# Mutating a minibinder against a Sphingomonas response regulator

The target was a response regulator from Sphingomonas: MPTSEENSVILLVDDEPAYAQIMSALAASMGHRLDHVANAADLPAWLDTKQYALILMDVEMPGIDGYKATAAIRSRGGWAIEVPIIAFTTLGKSRDADRFVAAGMDGVLAKPFGIVESAATLRQWLHDGKAPKRTRQTLEALLGAQQAATMFDRFYVSLAEAVELVDQGGDKARIGHKIGGLAGTLGLGVLSAAWLAMQDGGADHTWPTVRALSLDAIARRAG

The starting minibinder was: MSLAARLFDEFSDLYQQNYEKFPPPPNYPNYYEYRERLFDAFVKFLKKKLKKIKKKKKKKKKK

The two are predicted to dock like this:
């Protein structure tokens, strides 16, 4: 029985104490701890001291840009590229999937929320937020460590080629489906969601974001 | 080209040719299930290919 998921720490970025109380009680009932950040200015200090299994990000905080905070988290590299970041937003904004993906978010939990539905959502993301590690372990068992690493390297070559093709006017929808699926296969959720979003047409205003995420991932792999 | 690179390229081709099997998720709540299906499909693909390679090596050794 895997037990590592029972001791995971969730980060809530939300300025309302009531949500912090409710979400903390919910996490505790599932065997998890919740840290609460009410002011985005404090977020870097929390991220420097802990690796989180799940981040709930309020995108509607007054004076705090949750989309910008998400992008800043993703720019830190390492675990912060792969951690699930779930938009914590009102029902009206839950339908703006392209914007959440462009900012680097992986899903949505609507406000107000039901306890049963929220528990199921948290359990799902806490389990699958380890997809990149599970993928690497599975590939290493099948191929050995060196061949598994080579397979990831091959993906990053394909990613770089895809960036060039889109820059040269290539078919964003087709390339987005290819790279988004391959990134998802390797457990690279942020890249996967970003490239899949390019399939919807009208991707011209989202391409700078997808491009920047892709180039950053390539650079971090090399460095 | 390494074995890993060849197998990844082969899966990439299969994935692209079979859009019906791997449609993009319609919204965020389905993204988790999409990744699980892709991961499972990739693992099954790899196991199948590695088994065939093992059979080919056994055939050559019998010569």
């Amino acid at each position: 029985m895997p037990t590592s998921e029972e001791n995971s720490v969730i980060l809530l970025v939300d300025d309302e104490p009531a949500y912090a109380q409710i979400m903390s009680a919910l996490a505790a009932s599932m065997g998890h701890r919740l840290d609460h950040v009410a002011n985005a200015a404090d977020l870097p200090a929390w991220l420097d001291t802990k690796q989180y299994a799940l981040i709930l990000m309020d995108v509607e905080m007054p004076g705090i840009d949750g989309y910008k905070a998400t992008a800043a988290i993703r720019s830190r590299g390492g675990w912060a590229i792969e951690v699930p970041i779930i938009a914590f937003t009102t029902l009206g904004k839950s339908r703006d999937a392209d914007r959440f993906v462009a900012a680097g978010m992986d899903g949505v939990l609507a406000k107000p929320f039901g306890i049963v539905e929220s528990a199921a959502t948290l359990r799902q993301w806490l389990h699958d937020g380890k997809a990149p590690k599970r993928t690497r372990q599975t590939l290493e068992a099948l191929l050995g460590a060196q061949q598994a690493a080579t397979m990831f390297d091959r993906f990053y070559v394909s990613l770089a080629e895809a960036v060039e093709l889109v820059d040269q006017g290539g078919d964003k929808a087709r390339i987005g489906h290819k790279i988004g699926g391959l990134a998802g296969t390797l457990g690279l959720g942020v890249l996967s969601a970003a490239w899949l979003a390019m399939q919807d047409g009208g991707a011209d205003h989202t391409w700078p974001t997808v491009r920047a995420l892709s180039l950053d991932a390539i650079a971090r792999r090399a460095g | 080209m390494s074995l890993a690179a060849r197998l990844f390229d082969e899966f990439s081709d299969l994935y692209q040719q079979n859009y019906e099997k791997f449609p993009p998720p319609p919204n965020y709540p389905n993204y988790y299930e999409y990744r699980e299906r892709l991961f499972d499909a990739f693992v099954k693909f790899l196991k199948k290919k590695l088994k065939k390679i093992k059979k080919k090596k056994k055939k050559k050794k019998k010569k």

All structures and outcomes here were predicted computationally, and none was measured.

## The two helices and their connecting loop

The first candidate changed binder Ala5 to Asp and Leu38 to Phe. Ala5 had rested against target Arg154, and Leu38 against target Gly181. Predicted binding was much weaker than for the starting design, which remained the incumbent. Both new side chains only grazed the target. Aspartate formed no salt bridge with the nearby arginine, and phenylalanine may have fitted leucine's space poorly.

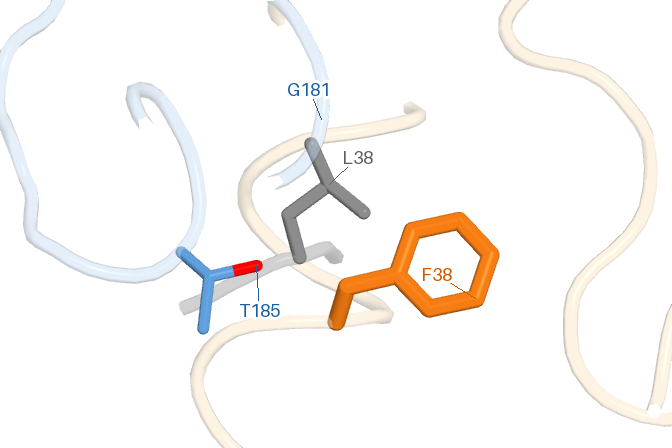
Leu38 to Phe with target Gly181 and Thr185, showing the old side chain in gray, the new in orange and target residues in blue. The close-ups each come from a single predicted structure, whose polar contacts are dashed; only those that persist from model to model count as bonds in the text.

Next came Asp9 to Glu and Phe39 to Tyr. Asp9 had formed a salt bridge with target Arg154, while Phe39 lay against target Thr135 and Thr138. The candidate scored about level with the incumbent and was not kept. Glu9 preserved the bridge and Tyr39 hydrogen-bonded to target Thr138, so these conservative mutations probably did much the same jobs.

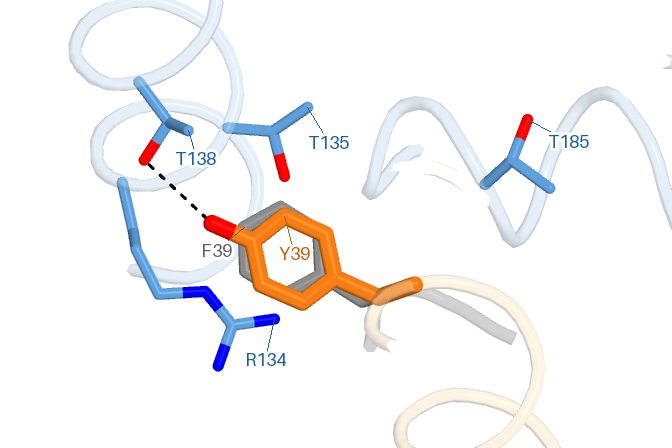
Phe39 to Tyr, with target Arg134, Thr135 and Thr138.

Phe22 to His altered a loop residue whose backbone bonded to target His177, and Phe39 to Gln removed the ring beside the target threonines. Predicted binding was essentially unchanged, and the incumbent stayed. His22 lost its contact, but Gln39 hydrogen-bonded to target Thr135 and the Gly184 backbone, suggesting that position 39 did not require a ring.

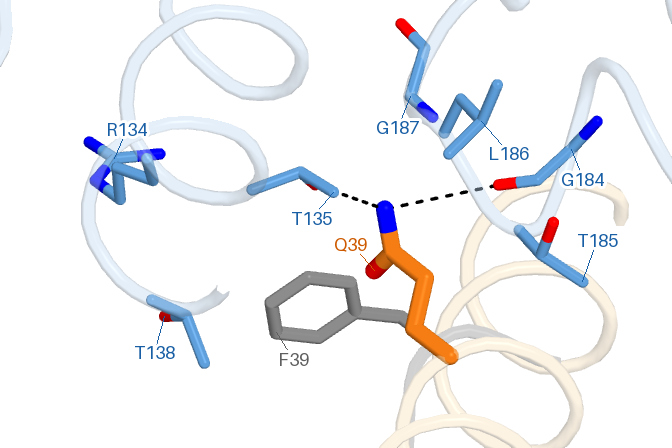
Phe39 to Gln, with target Thr135, Gly184 and Thr185.

Phe8 to Arg, Tyr32 to Trp and Phe39 to Leu came together. Phe8 had nestled among target Met151, Arg154, Phe155, Leu182 and Leu186, Tyr32 had no stable partner, and Phe39 met the two threonines. The candidate scored far below the incumbent. It could not be placed reliably on the target, plausibly because a charge had entered a largely hydrophobic pocket beside another arginine.

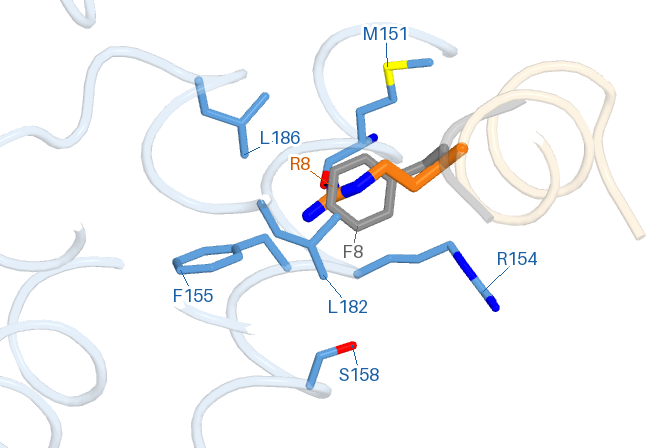
Phe8 to Arg, with target Met151, Arg154, Phe155 and Leu182.

Another candidate combined Phe11 to Leu, Tyr19 to His and Pro24 to Val. Phe11 had brushed target Leu182 and Thr185, while Tyr19 and Pro24 touched target His177 and Gln199, respectively. The modelled interface deteriorated. His19 gained a hydrogen bond to target His177, but binder Tyr15 lost its bonds there and Val24 lost contact, perhaps an unfavorable trade.

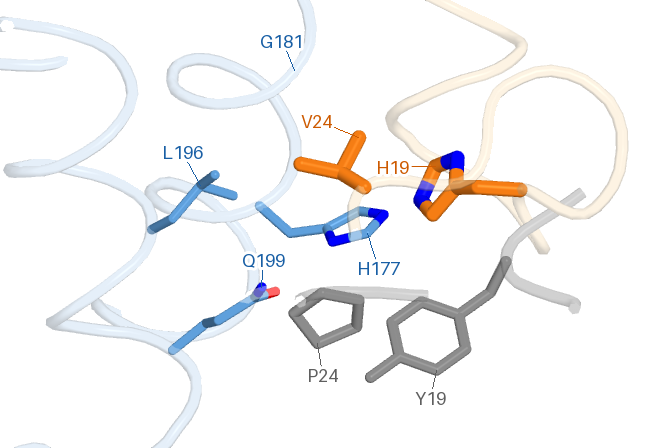
Tyr19 to His and Pro24 to Val, with target His177 and Gln199.

## Around target Met151, Arg154 and Leu142

Phe8 to Asn changed the pocket residue, alongside Tyr28 to Phe at an unengaged loop position and Leu46 to Ile opposite target Leu142. This candidate was expected to be a weaker binder. Phe28 reached target Ala193 and Ile46 added target Leu143, but Asn8 touched only Met151 in the target pocket, which a small polar side chain probably left underfilled.

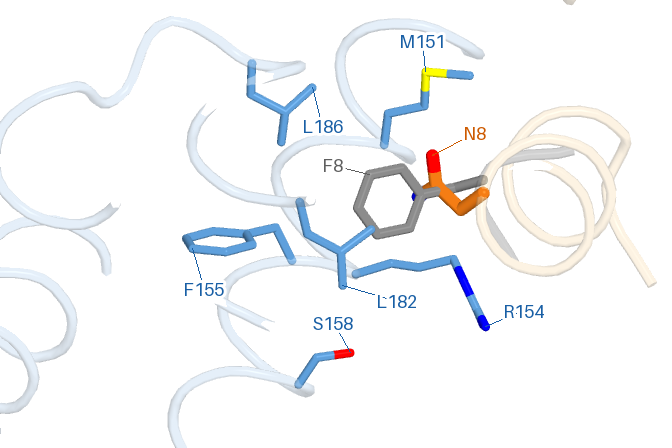
Phe8 to Asn, with target Met151, Phe155 and Leu182.

The next mutations were Leu3 to Gln, Asp9 to Tyr and Leu50 to Val. Leu3 had grazed target Gln147, Asp9 had paired with target Arg154, and Leu50 had covered target Leu142 and Leu143. Predicted binding was far weaker. Tyr9 hydrogen-bonded to target Ser158 and the Arg154 backbone, while Val50 scarcely reached the leucines. Losing the charge pair, the hydrophobic reach or both may have been responsible.

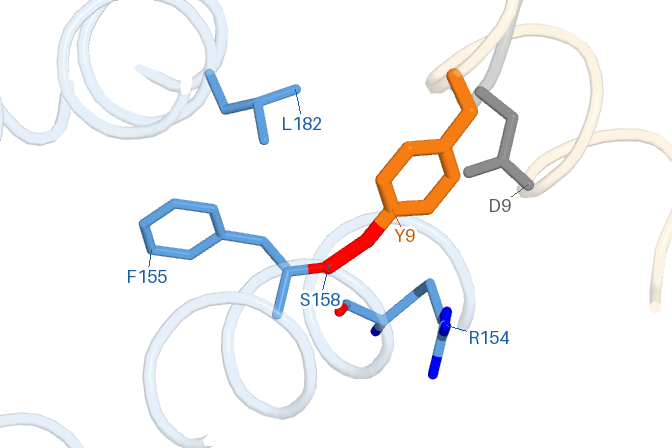
Asp9 to Tyr, with target Arg154 and Ser158.

Leu50 to Val, opposite those same leucines, was then combined with Leu7 to Phe and Phe11 to Ile. Leu7 had lightly touched target Met151, and Phe11 target Leu182 and Thr185. The modelled interface deteriorated sharply. All three new residues made only glancing contact, and binder Tyr15 lost its hydrogen bonds to target His177, suggesting that the first helix sat differently.

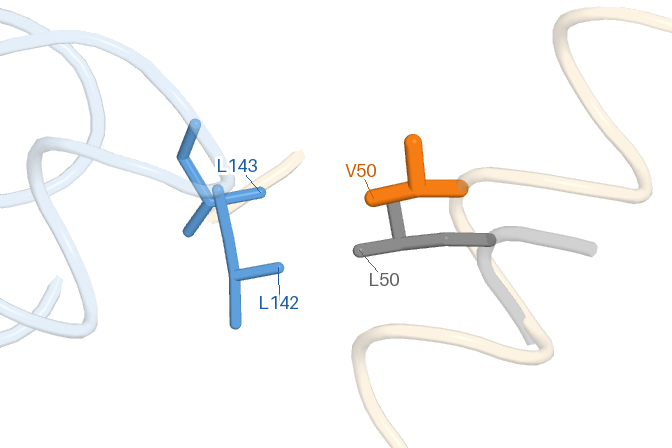
Leu50 to Val, with target Leu142 and Leu143.

Ala5 to Leu and Leu46 to Met lengthened side chains that had met target Arg154 and Leu142, respectively. Together they were expected to reduce affinity. Leu5 added target Thr150, and Met46 exchanged target Leu142 for Leu143 and Met151. Binder Ala4 and Tyr15 each lost some packing, so the extra reach may have disturbed the fit elsewhere.

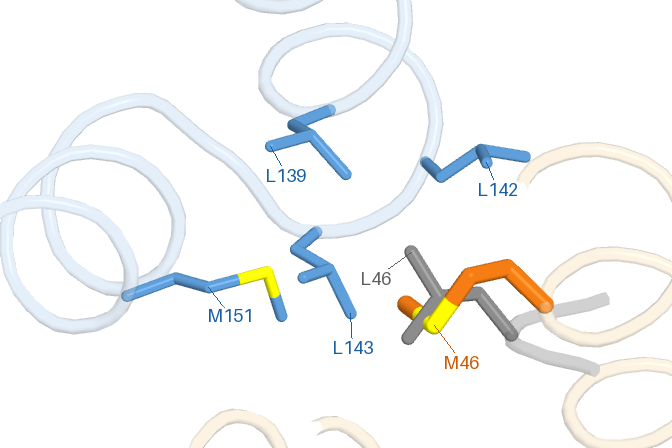
Leu46 to Met, with target Leu142, Leu143 and Met151.

Ala4 to Pro, Glu36 to Arg and Leu50 to Asn followed. Ala4 had packed against target Gln147, Thr150 and Met151, with a backbone hydrogen bond to Gln147. Glu36 had paired with target Arg134, and Leu50 lay on the target leucines. The candidate scored below the incumbent. Proline, which has no amide hydrogen, kept the packing but lost the bond. The salt bridge also vanished and Asn50 made little contact, leaving several plausible causes.

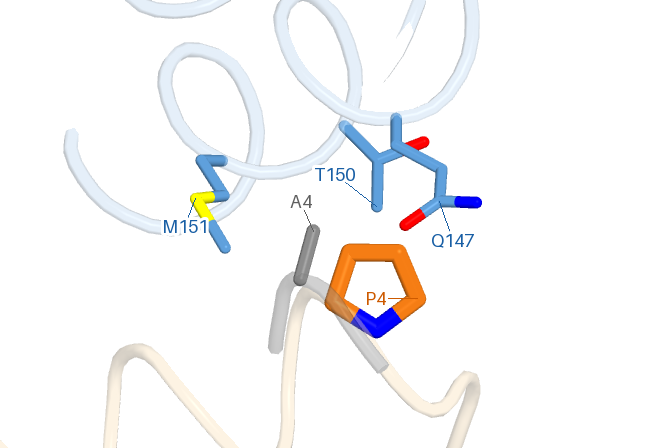
Ala4 to Pro, with target Gln147, Thr150 and Met151.

## Target His177 and the binder loop

Leu3 to Ala trimmed a residue that skimmed target Gln147. Its companion, Tyr15 to Arg, replaced one that hydrogen-bonded to target His177 and lay across His177, Lys178 and Gly181. The result was expected to be a much weaker binder. Arg15 kept the hydrogen bonds but no longer covered target Lys178 or Gly181. The flat ring probably mattered, and a positive charge may have been unwelcome near lysine.

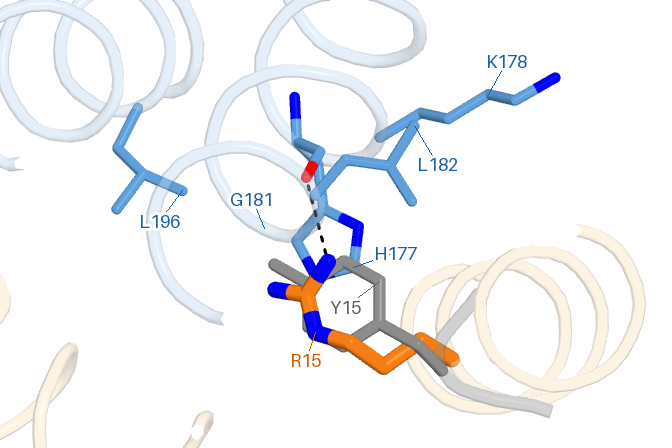
Tyr15 to Arg, with target His177, Lys178 and Gly181.

In the binder loop, Tyr19 to Pro removed a ring that touched target His177, and Tyr28 to Arg changed a residue without a regular partner. Predicted binding was weaker. Neither new residue engaged the target consistently. Proline may have constrained the loop, but the contacts did not establish a cause.

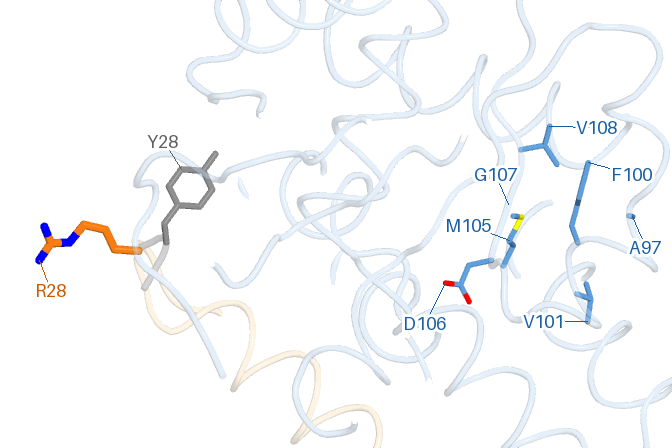
Tyr28 to Arg, with target Phe100, Val101 and Asp106.

Tyr19 to Thr, again beside target His177, was paired with Tyr32 to Arg, at a position lacking stable contact. The modelled interface improved, and this candidate became the incumbent, carrying both mutations forward. Neither new residue held on to the target, so any benefit was probably indirect. Binder Pro24, Tyr31 and Leu38 gained packing against target His177, Ala193 and Thr185, respectively, although binder Glu36 lost its salt bridge.

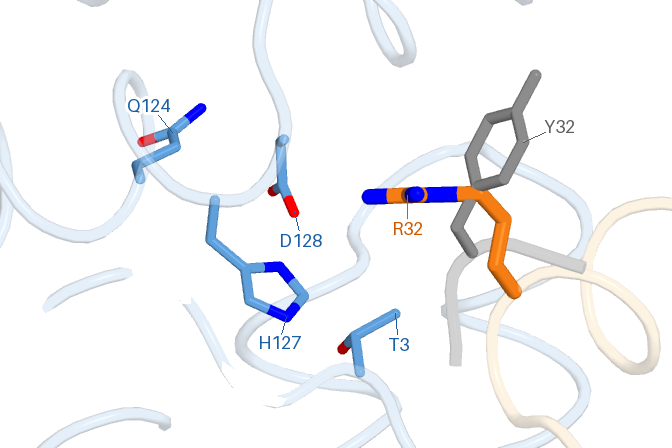
Tyr32 to Arg, with target Gln124, His127 and Asp128.

## The hydrophobic pocket and its surroundings

The new incumbent received Phe8 to Asn, Ser12 to Ile and Leu38 to Phe. Phe8 had filled the pocket, Ser12 had touched target Leu182, and Leu38 target Gly181 and Thr185. The candidate scored far below it. Ile12 and Phe38 broadened their contacts and Asn8 bonded to target Thr185. These gains apparently could not offset the loss of most pocket packing and of binder Tyr15's bond to the target His177 backbone.

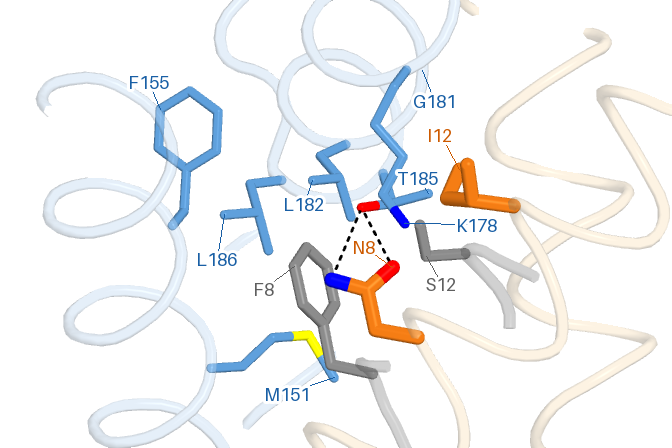
Phe8 to Asn and Ser12 to Ile, with target Met151, Leu182 and Thr185.

Tyr28 to Trp enlarged the unengaged loop residue, and Leu46 to Phe enlarged a partner of target Leu142. The pair was expected to reduce affinity greatly. Trp28 found no lasting contact, while Phe46 shifted to target Leu143 and Met151, as methionine had. Leucine's shape may have suited this spot better, though its contribution was never isolated.

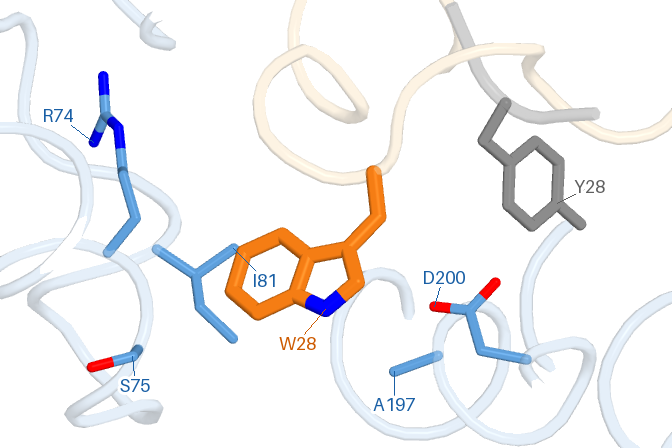
Tyr28 to Trp, with the old binder laid onto the new pose and target Arg74, Ala197 and Asp200 drawn.

Ala4 to Gly, Phe8 to Leu and Phe39 to Leu altered the residues facing target Gln147, the pocket, and target Thr135 and Thr138, respectively. Predicted binding was stronger, and all three mutations were kept. Leu8 retained every pocket partner except target Leu186, while Leu39 made only light contact. Gly4 lost its packing but kept its backbone bond, and binder Ser2 and Leu3 gained hydrogen bonds to target Thr150 and Gln147. Smaller residues may have let the helix tip settle closer, but no single mutation could be credited.

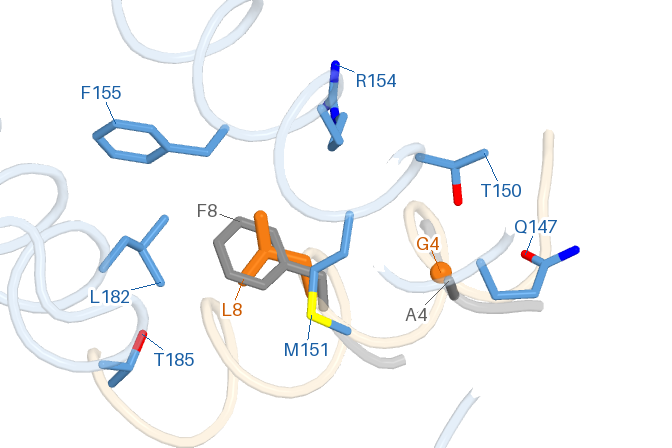
Phe8 to Leu and Ala4 to Gly, with target Gln147, Met151, Phe155 and Leu182.

## The whole interface

The best design carried Ala4 to Gly, Phe8 to Leu, Tyr19 to Thr, Tyr32 to Arg and Phe39 to Leu. It scored far above the start, with a confidently predicted interface.

Its sequence was: MSLGARLLDEFSDLYQQNTEKFPPPPNYPNYREYRERLLDAFVKFLKKKLKKIKKKKKKKKKK

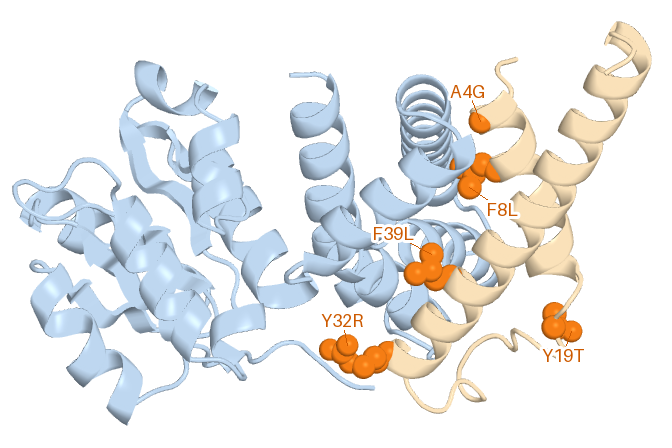
The final complex, with the target pale blue, the binder pale orange and side chains that differ from the start as orange spheres.

Because mutations always came in groups, the lessons for individual positions remained inferences. On the binder's first helix, the predictions favored a hydrophobic residue at 8 for the pocket around target Met151, Phe155 and Leu182, an acid at 9 for target Arg154, and tyrosine at 15 against target His177 and Gly181. They also favored small residues at 4 and 5, with a backbone free to bond to target Gln147.

On the second helix, they favored leucine at 38 against target Gly181 and Thr185, and at 46 and 50 against the patch formed by target Leu142 and Leu143. Position 39 tolerated varied chemistry. The choices to avoid, by these predictions, were polar or charged residues at 8, arginine at 15, proline at 4 or 19, phenylalanine at 38 or 46, and shorter or polar residues at 50.